# Substitutions in a nanobody against an acyl carrier protein

The target is the acyl carrier protein of Pseudomonas fluorescens: MSGRGLMTRELIQKRVITVLGSHDKIPPEKLTLDSHFANDLGLNSLDVVEVMLAMEDEFGFEISDADAERLMCPSDIVQYIYDKEDIF

The starting binder is a nanobody (VHH): QVQLVESGGGLVQAGGSLRLSCAASGSISDITFQGWYRQAPGKQRELVATIEGSGSIAYADSVKGRFTISRDNAKNTVYLQMNSLKPEDTAVYYCRHRVRIDGRFHSYWGQGTQVTVSS

Co-folded model of the target and the binder:
Amino acid sequence: MSGRGLMTRELIQKRVITVLGSHDKIPPEKLTLDSHFANDLGLNSLDVVEVMLAMEDEFGFEISDADAERLMCPSDIVQYIYDKEDIF
Amino acid sequence: QVQLVESGGGLVQAGGSLRLSCAASGSISDITFQGWYRQAPGKQRELVATIEGSGSIAYADSVKGRFTISRDNAKNTVYLQMNSLKPEDTAVYYCRHRVRIDGRFHSYWGQGTQVTVSS
């Protein structure tokens, strides 16, 4: 049971990687926290939309279009979620 | 309870057009995402066209310029106009409406409509 309103960065990382690892277009051998979605993982713009929808579904809050444009790799998503948890 | 009902699928020759509709059968509010997905036999489901809650629209590269997503908020209906159809567009097409309910996301999915494009 995760603590209310406070998640460790390690837990966020695990959840992000698990969600990404279940995406059929992401080669698991290339998936790291620093893998660029487009340049390293080969995702197109709609694939990235699907990734962001999956993250929203997993964590329960919206990622605005403007914020999503700045999230280029899994570590960017981890930091974004970590920062949002501090607000809640 | 909301149900999504897709219609407009069928068999069409390459180069032809079809218009898919996805109508909600109940009250829907706080829509955060609407989209069309497709799944060809033996392949994974893929996102084809989207309307974000903000109204922003995006398309997969494989359909850009040929497909147009639109919505009629008064009818709670989303459309997909498919022009210049190719055999590669053959798939079951699904619509998705995602809403916010009590601070959480919930997605409604249609049962799918078959689109078959003959060469």

The site mixes acidic and hydrophobic side chains. The target's helices supply Ser45, Leu46, Val49, Glu50, Leu53, Glu56, Asp57 and Asp65, and its loops add Asp24, Gly60, Phe61 and Glu62. All structures and binding effects here come from computation, not measurement.

Numbering is sequential along each chain and follows no antibody scheme. Residues belong to the binder unless identified as the target's. Each candidate is compared with the reference, the best design up to that point.

## The aromatic residues of CDR3 and CDR2

Problem: What does Phe105Leu do in CDR3?

Solution: It is predicted to impair binding. In the reference, Phe105 lies against the target's Glu56, Gly60, Phe61 and Glu62, while the leucine candidate cannot be placed reliably. Leucine is still hydrophobic, so the ring's size and flat shape may be what suits this patch.

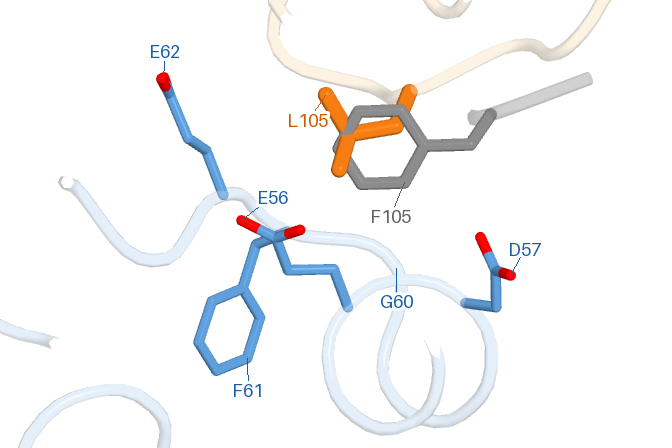
Phe105Leu beside the target's Glu56, Asp57, Gly60, Phe61 and Glu62, with the old side chain gray, the new one orange and target residues blue. These views use one predicted model apiece and draw its polar contacts as dashes; the text goes by what most predictions agree on, which may be fewer bonds.

Problem: How does Tyr59Phe fare in CDR2?

Solution: The substitution is predicted to be harmless but brings no gain. Either ring only grazes the target's Leu46, which suggests that the hydroxyl has little to do here. The starting design remains the reference.

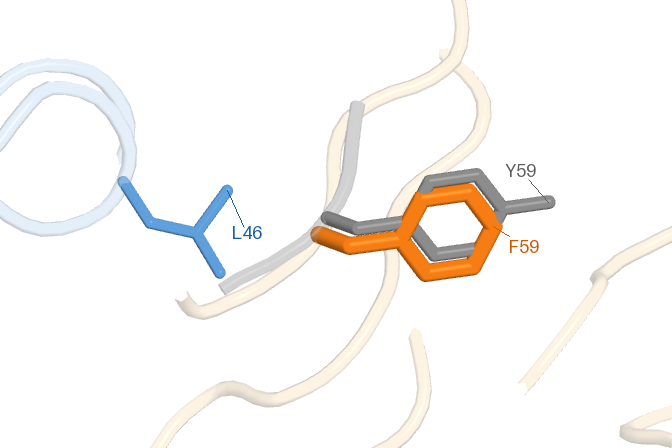
Tyr59Phe near the target's Leu46.

## Around the helical face

Problem: What happens with Ser29Phe + Gln34Ile + Arg98Leu, spanning CDR1 and CDR3?

Solution: The combination is expected to hurt, and its pose is uncertain. Ser29 and Gln34 have no stable contacts to lose, whereas Arg98 forms salt bridges with the target's Glu56 and Asp57. Losing that charge is a plausible cause, though this candidate cannot separate the three substitutions.

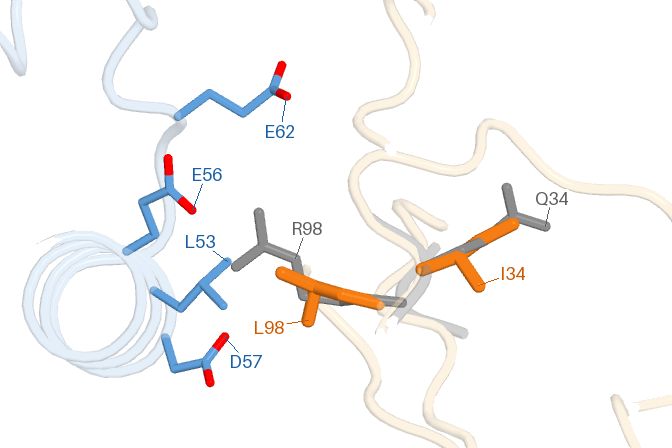
Arg98Leu and Gln34Ile, overlaid on the reference pose, with the target's Leu53, Glu56, Asp57 and Glu62.

Problem: What about Ala58Leu in CDR2?

Solution: This one is predicted to improve binding. Alanine hardly reaches the target's Leu46, but the longer leucine settles against it, probably burying more hydrophobic surface. Arg98 also gains packing against the target's Leu53 and a hydrogen bond to its backbone. The candidate becomes the reference.

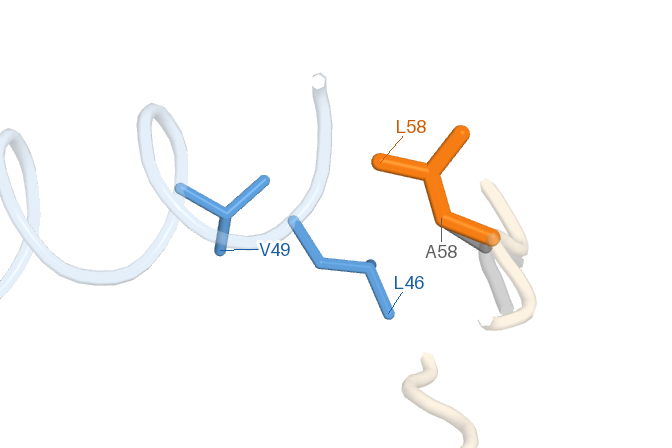
Ala58Leu with the target's Leu46 and Val49.

Problem: How does CDR3 respond to Arg98Ile + Gly103Tyr + Phe105Ile?

Solution: Predicted binding is severely impaired, and no dependable pose emerges. The candidate gives up both the salt-bridging arginine and the Phe105 ring. It also adds bulk where Gly103 just brushes the target's Gly60. Any of these could contribute, so the reference stands.

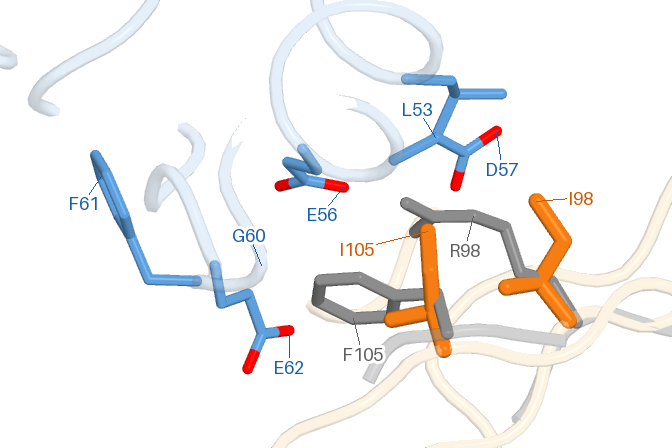
Phe105Ile and Arg98Ile, overlaid on the reference pose, with the target's Leu53, Glu56, Asp57 and Gly60 to Glu62.

Problem: What does Arg98Leu do alone?

Solution: It is predicted to be very harmful, leaving the binder without a credible placement. Arg98 rests against the target's Leu53 and Glu56, hydrogen-bonds to that leucine's backbone and pairs with the target's Glu56 and Asp57. Leucine could offer some packing but none of the polar side-chain interactions, so the long, charged group appears essential.

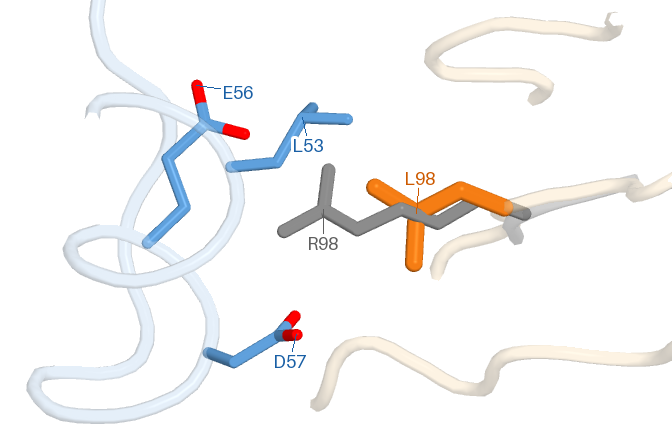
Arg98Leu, overlaid on the reference pose, with the target's Leu53, Glu56 and Asp57.

Problem: What is the effect of Glu52Ile in CDR2?

Solution: The prediction is essentially unchanged. Glu52 holds a negative charge close to the target's Asp65. Isoleucine removes it and packs against the target's Val49 and Asp65, and Phe33 now reaches that valine too. These contacts look favorable and do not explain the lack of gain. The reference keeps Glu52.

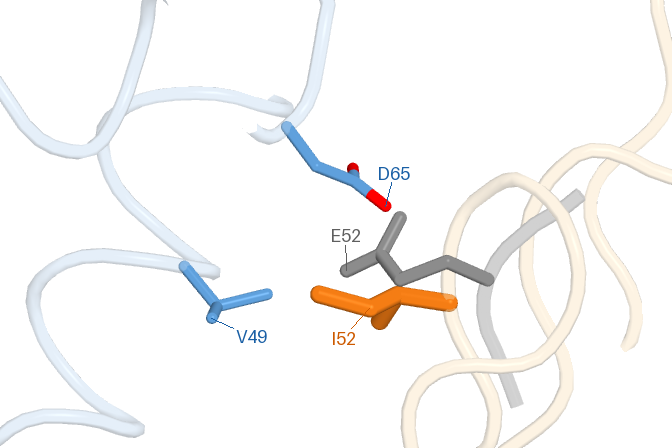
Glu52Ile with the target's Val49 and Asp65.

Problem: What comes of Phe33Trp + Glu52Asp + Leu58Ile, across CDR1 and CDR2?

Solution: Together they are expected neither to help nor to hurt, and are not kept. The larger Trp33 adds the target's Val49 to the existing contact with the target's Leu53, and Ile58 still meets the target's Leu46. Asp52 leaves a like charge beside the target's Asp65, to which Ser54 loses a hydrogen bond. Gains and losses may cancel.

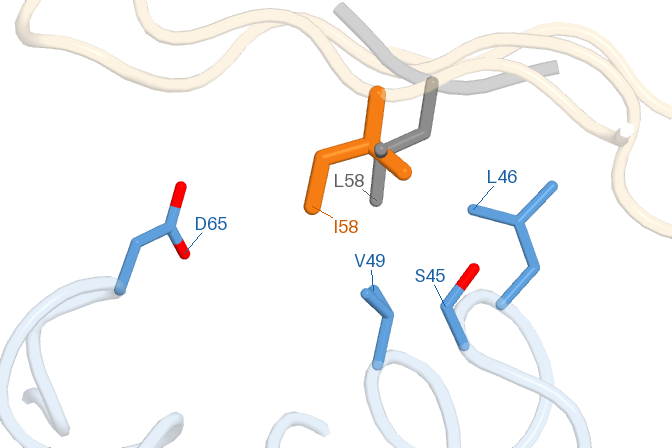
Leu58Ile with the target's Ser45, Leu46, Val49 and Asp65.

## The CDR3 loop and its CDR2 partners

Problem: Does Ile101Arg change anything in CDR3?

Solution: It is predicted to be neutral, so the reference stays. Neither side chain makes a lasting contact with the target. Extra positive charge seems to offer little when it has no partner, even against an acidic protein.

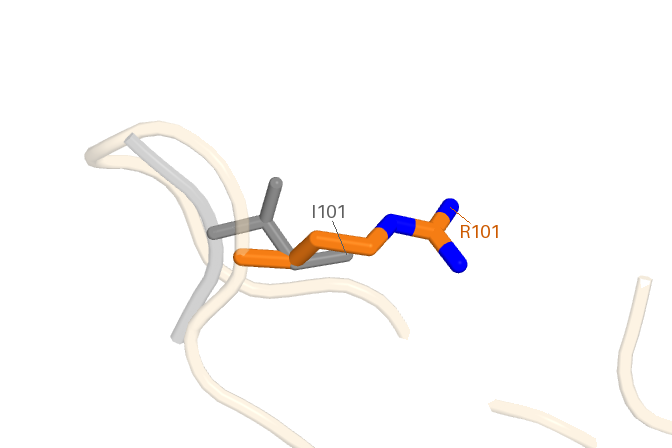
Ile101Arg, with no target residue near enough to be drawn.

Problem: How does Leu58Phe + Arg98Tyr + Gly103Ala fare?

Solution: The set is expected to hurt badly, and its pose is unresolved. Tyrosine cannot replace the salt bridges from Arg98 to the target's Glu56 and Asp57, which fits the earlier loss with leucine. Whether Phe58 suits the target's Leu46, or Ala103 fits near the target's Gly60, remains unknown.

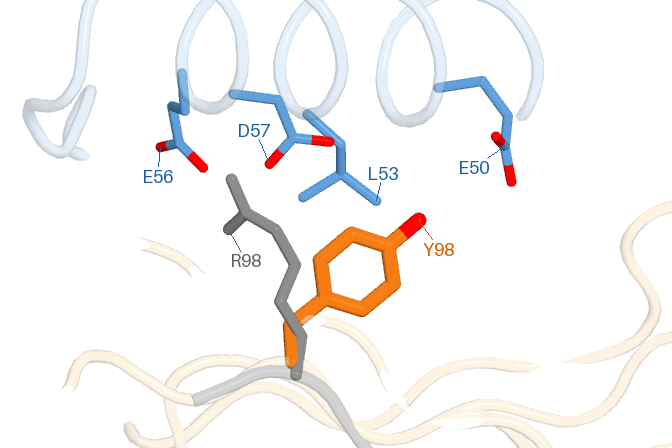
Arg98Tyr, overlaid on the reference pose, with the target's Glu50, Leu53, Glu56 and Asp57.

## CDR2 along the helices

Problem: What does Leu58Thr do?

Solution: Threonine is predicted to be harmful here, and the candidate has no reliable pose. Leu58 packs against the target's Leu46, a job for which a shorter, partly polar side chain seems poorly suited. This agrees with leucine's advantage over alanine and with isoleucine's tolerance in a combination.

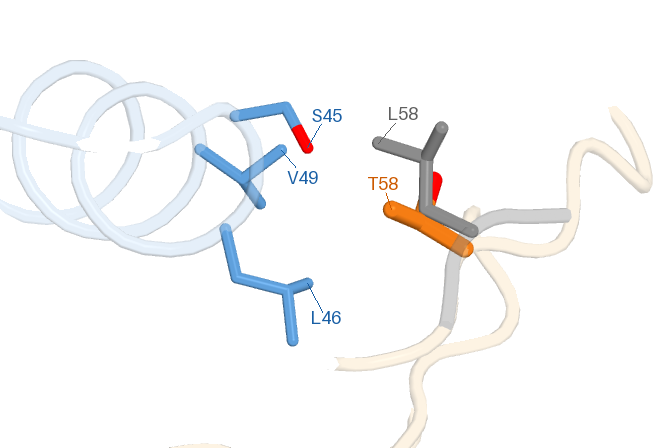
Leu58Thr with the target's Ser45, Leu46 and Val49.

Problem: And what about Glu52Leu?

Solution: It is expected to help, and this candidate takes over as the reference. The like charge near the target's Asp65 disappears, Leu52 packs against the target's Val49 and Asp65, and Phe33 picks up that valine as well. Isoleucine makes the same contacts without a gain, so charge removal is not a sufficient explanation. Leucine's different branching may fit better, but the contacts do not settle it.

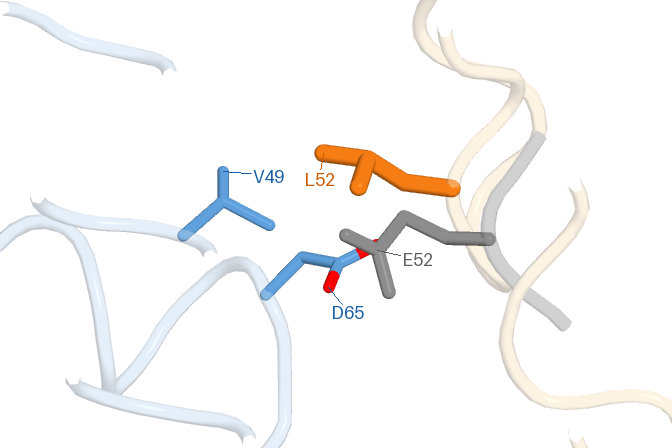
Glu52Leu with the target's Val49 and Asp65.

Problem: What follows from Gly53Lys + Ser56Thr + Ile101Arg, in CDR2 and CDR3?

Solution: The trio is predicted to be helpful, and all three are carried into the reference. Gly53 has no steady partner, whereas Lys53 lies against the target's Glu62 and forms a salt bridge with it. Positions 56 and 101 make no persistent contact just before or after the change. The new charge pair is a plausible source of the gain, but Gly53Lys is not tested alone.

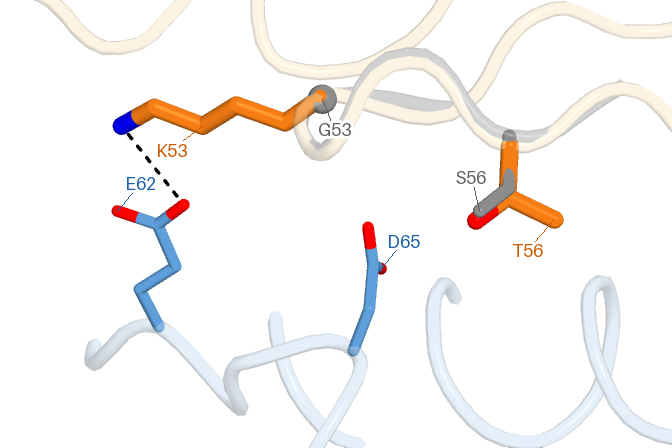
Gly53Lys and Ser56Thr with the target's Glu62 and Asp65.

## The acidic loop and the adjoining helices

Problem: What is the result of Ser54Arg + Gly103Asp + Phe105Leu?

Solution: Binding is predicted to be greatly impaired. Ser54 nestles against the target's Asp65 with hydrogen bonds that include one through the backbone, while Arg54 holds no contact despite its complementary charge. Asp103 finds no partner, and Leu105 keeps the target's Glu56, Phe61 and Glu62 but loses its Gly60.

Elsewhere, Tyr37 lets go of the target's Glu50, and Phe33 of the target's Val49. Arg96 and Arg100 gain salt bridges to the target's Asp57 and Glu62 respectively, and Leu58 reaches the target's Ser45. These gains apparently do not compensate, and no one substitution can be blamed.

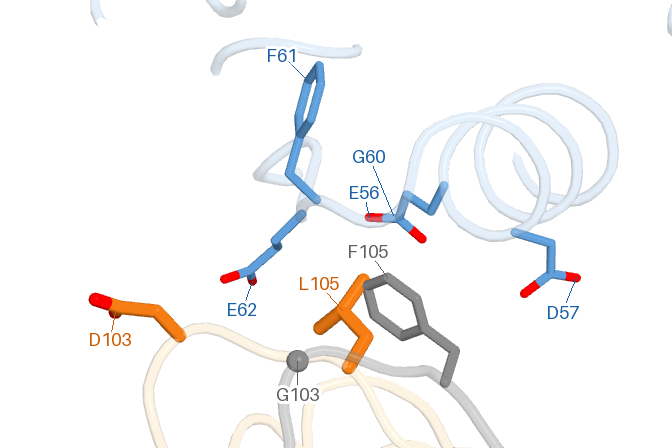
Phe105Leu and Gly103Asp with the target's Glu56, Asp57, Gly60, Phe61 and Glu62.

Problem: How does Arg100Ile fare in CDR3?

Solution: It is expected to hurt. Arg100 hydrogen-bonds to the backbone of the target's Gly60, which an isoleucine side chain cannot do, and Ile100 makes no stable contact. Lys53 also loses its packing against the target's Glu62, so the arginine may help steady this edge of the interface.

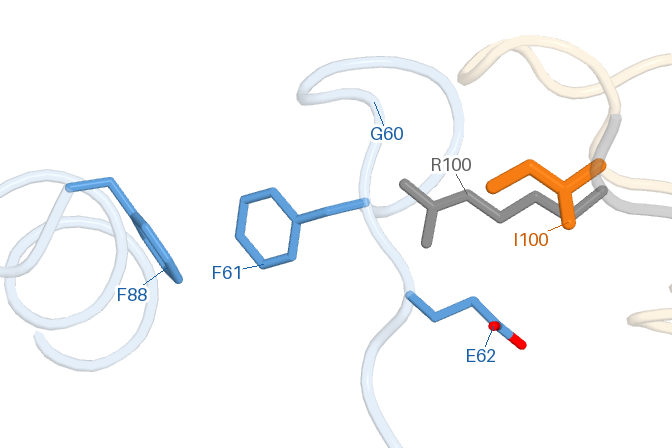
Arg100Ile with the target's Gly60, Phe61, Glu62 and Phe88.

Problem: What does Arg96Phe do at the base of CDR3?

Solution: The predicted effect is harmful. Arg96 only skims the target's Glu50 and Leu53, and phenylalanine holds neither. The larger changes lie elsewhere: Tyr37 loses its hydrogen bond and packing with the target's Glu50, and Lys53 its packing with the target's Glu62.

Thr32, Leu58 and Asp61 gain contacts with the target's Glu62, Ser45 and Asn44 respectively. The pattern suggests a shifted binder, with Arg96 mattering indirectly.

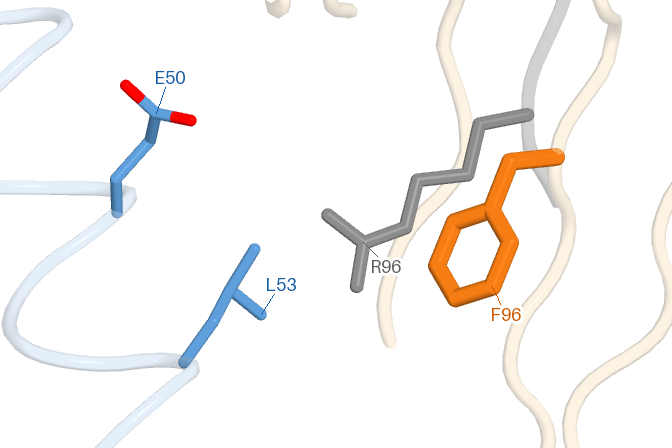
Arg96Phe with the target's Glu50 and Leu53.

Problem: What happens with Phe33Leu + Leu52Ile + Phe105Arg, one in each CDR?

Solution: The combination is predicted to be very harmful and yields no trustworthy pose. It alters both residues that cover the target's Val49 and removes the ring lying across the target's Glu56 and Gly60 to Glu62. Arginine might seem suited to those glutamates, but lost aromatic packing could outweigh its charge. The individual effects are not separable.

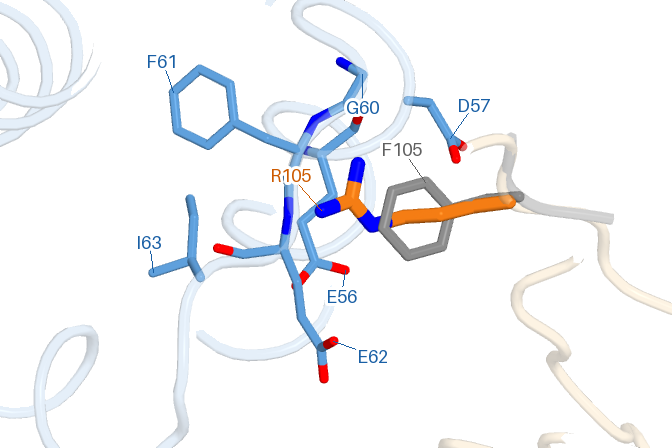
Phe105Arg, overlaid on the reference pose, with the target's Glu56, Asp57 and Gly60 to Ile63.

## What the target asks of a binder

The best design carries Glu52Leu + Gly53Lys + Ser56Thr + Ala58Leu + Ile101Arg. It is predicted to bind far better than the start, with moderate confidence in the modelled interface.

Its sequence is: QVQLVESGGGLVQAGGSLRLSCAASGSISDITFQGWYRQAPGKQRELVATILKSGTILYADSVKGRFTISRDNAKNTVYLQMNSLKPEDTAVYYCRHRVRRDGRFHSYWGQGTQVTVSS

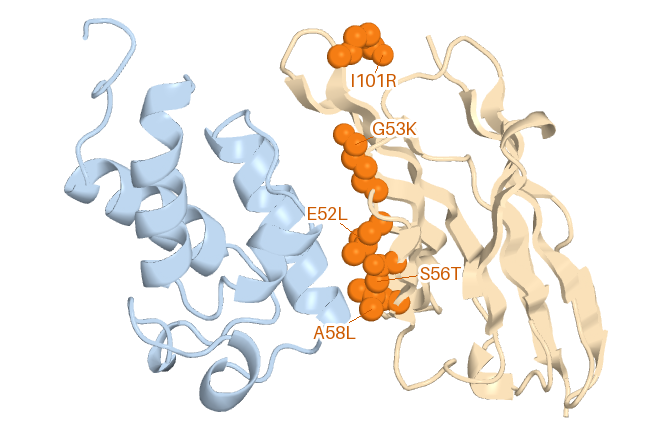
The final complex, with the target pale blue, the binder pale orange and side chains that differ from the start as orange spheres.

The predictions favor hydrophobic cover for the helical face: Leu58 on the target's Leu46, Leu52 on its Val49, and an aromatic residue at 33 across its Val49 and Leu53. Phe105 supplies a broad ring for the target's Glu56 and Gly60 to Glu62. From the framework, Tyr37, Gln44 and Leu47 meet the target's Glu50, Asp24 and Leu46 respectively, though none is varied here.

They also favor well-placed polar groups, above all Arg98 between the target's Glu56 and Asp57. Arg100 bonds to the target's backbone, and Arg96 seems to support the pose. Lys53 at the target's Glu62 and Ser54 at its Asp65 look useful, on evidence from combinations only.

The predictions argue against replacing those three arginines with uncharged residues, giving up the ring at 105, or placing a small or polar residue at 58. At 52 they prefer leucine to glutamate or isoleucine. Positive charge without a partner, as at 101, brings no predicted gain by itself.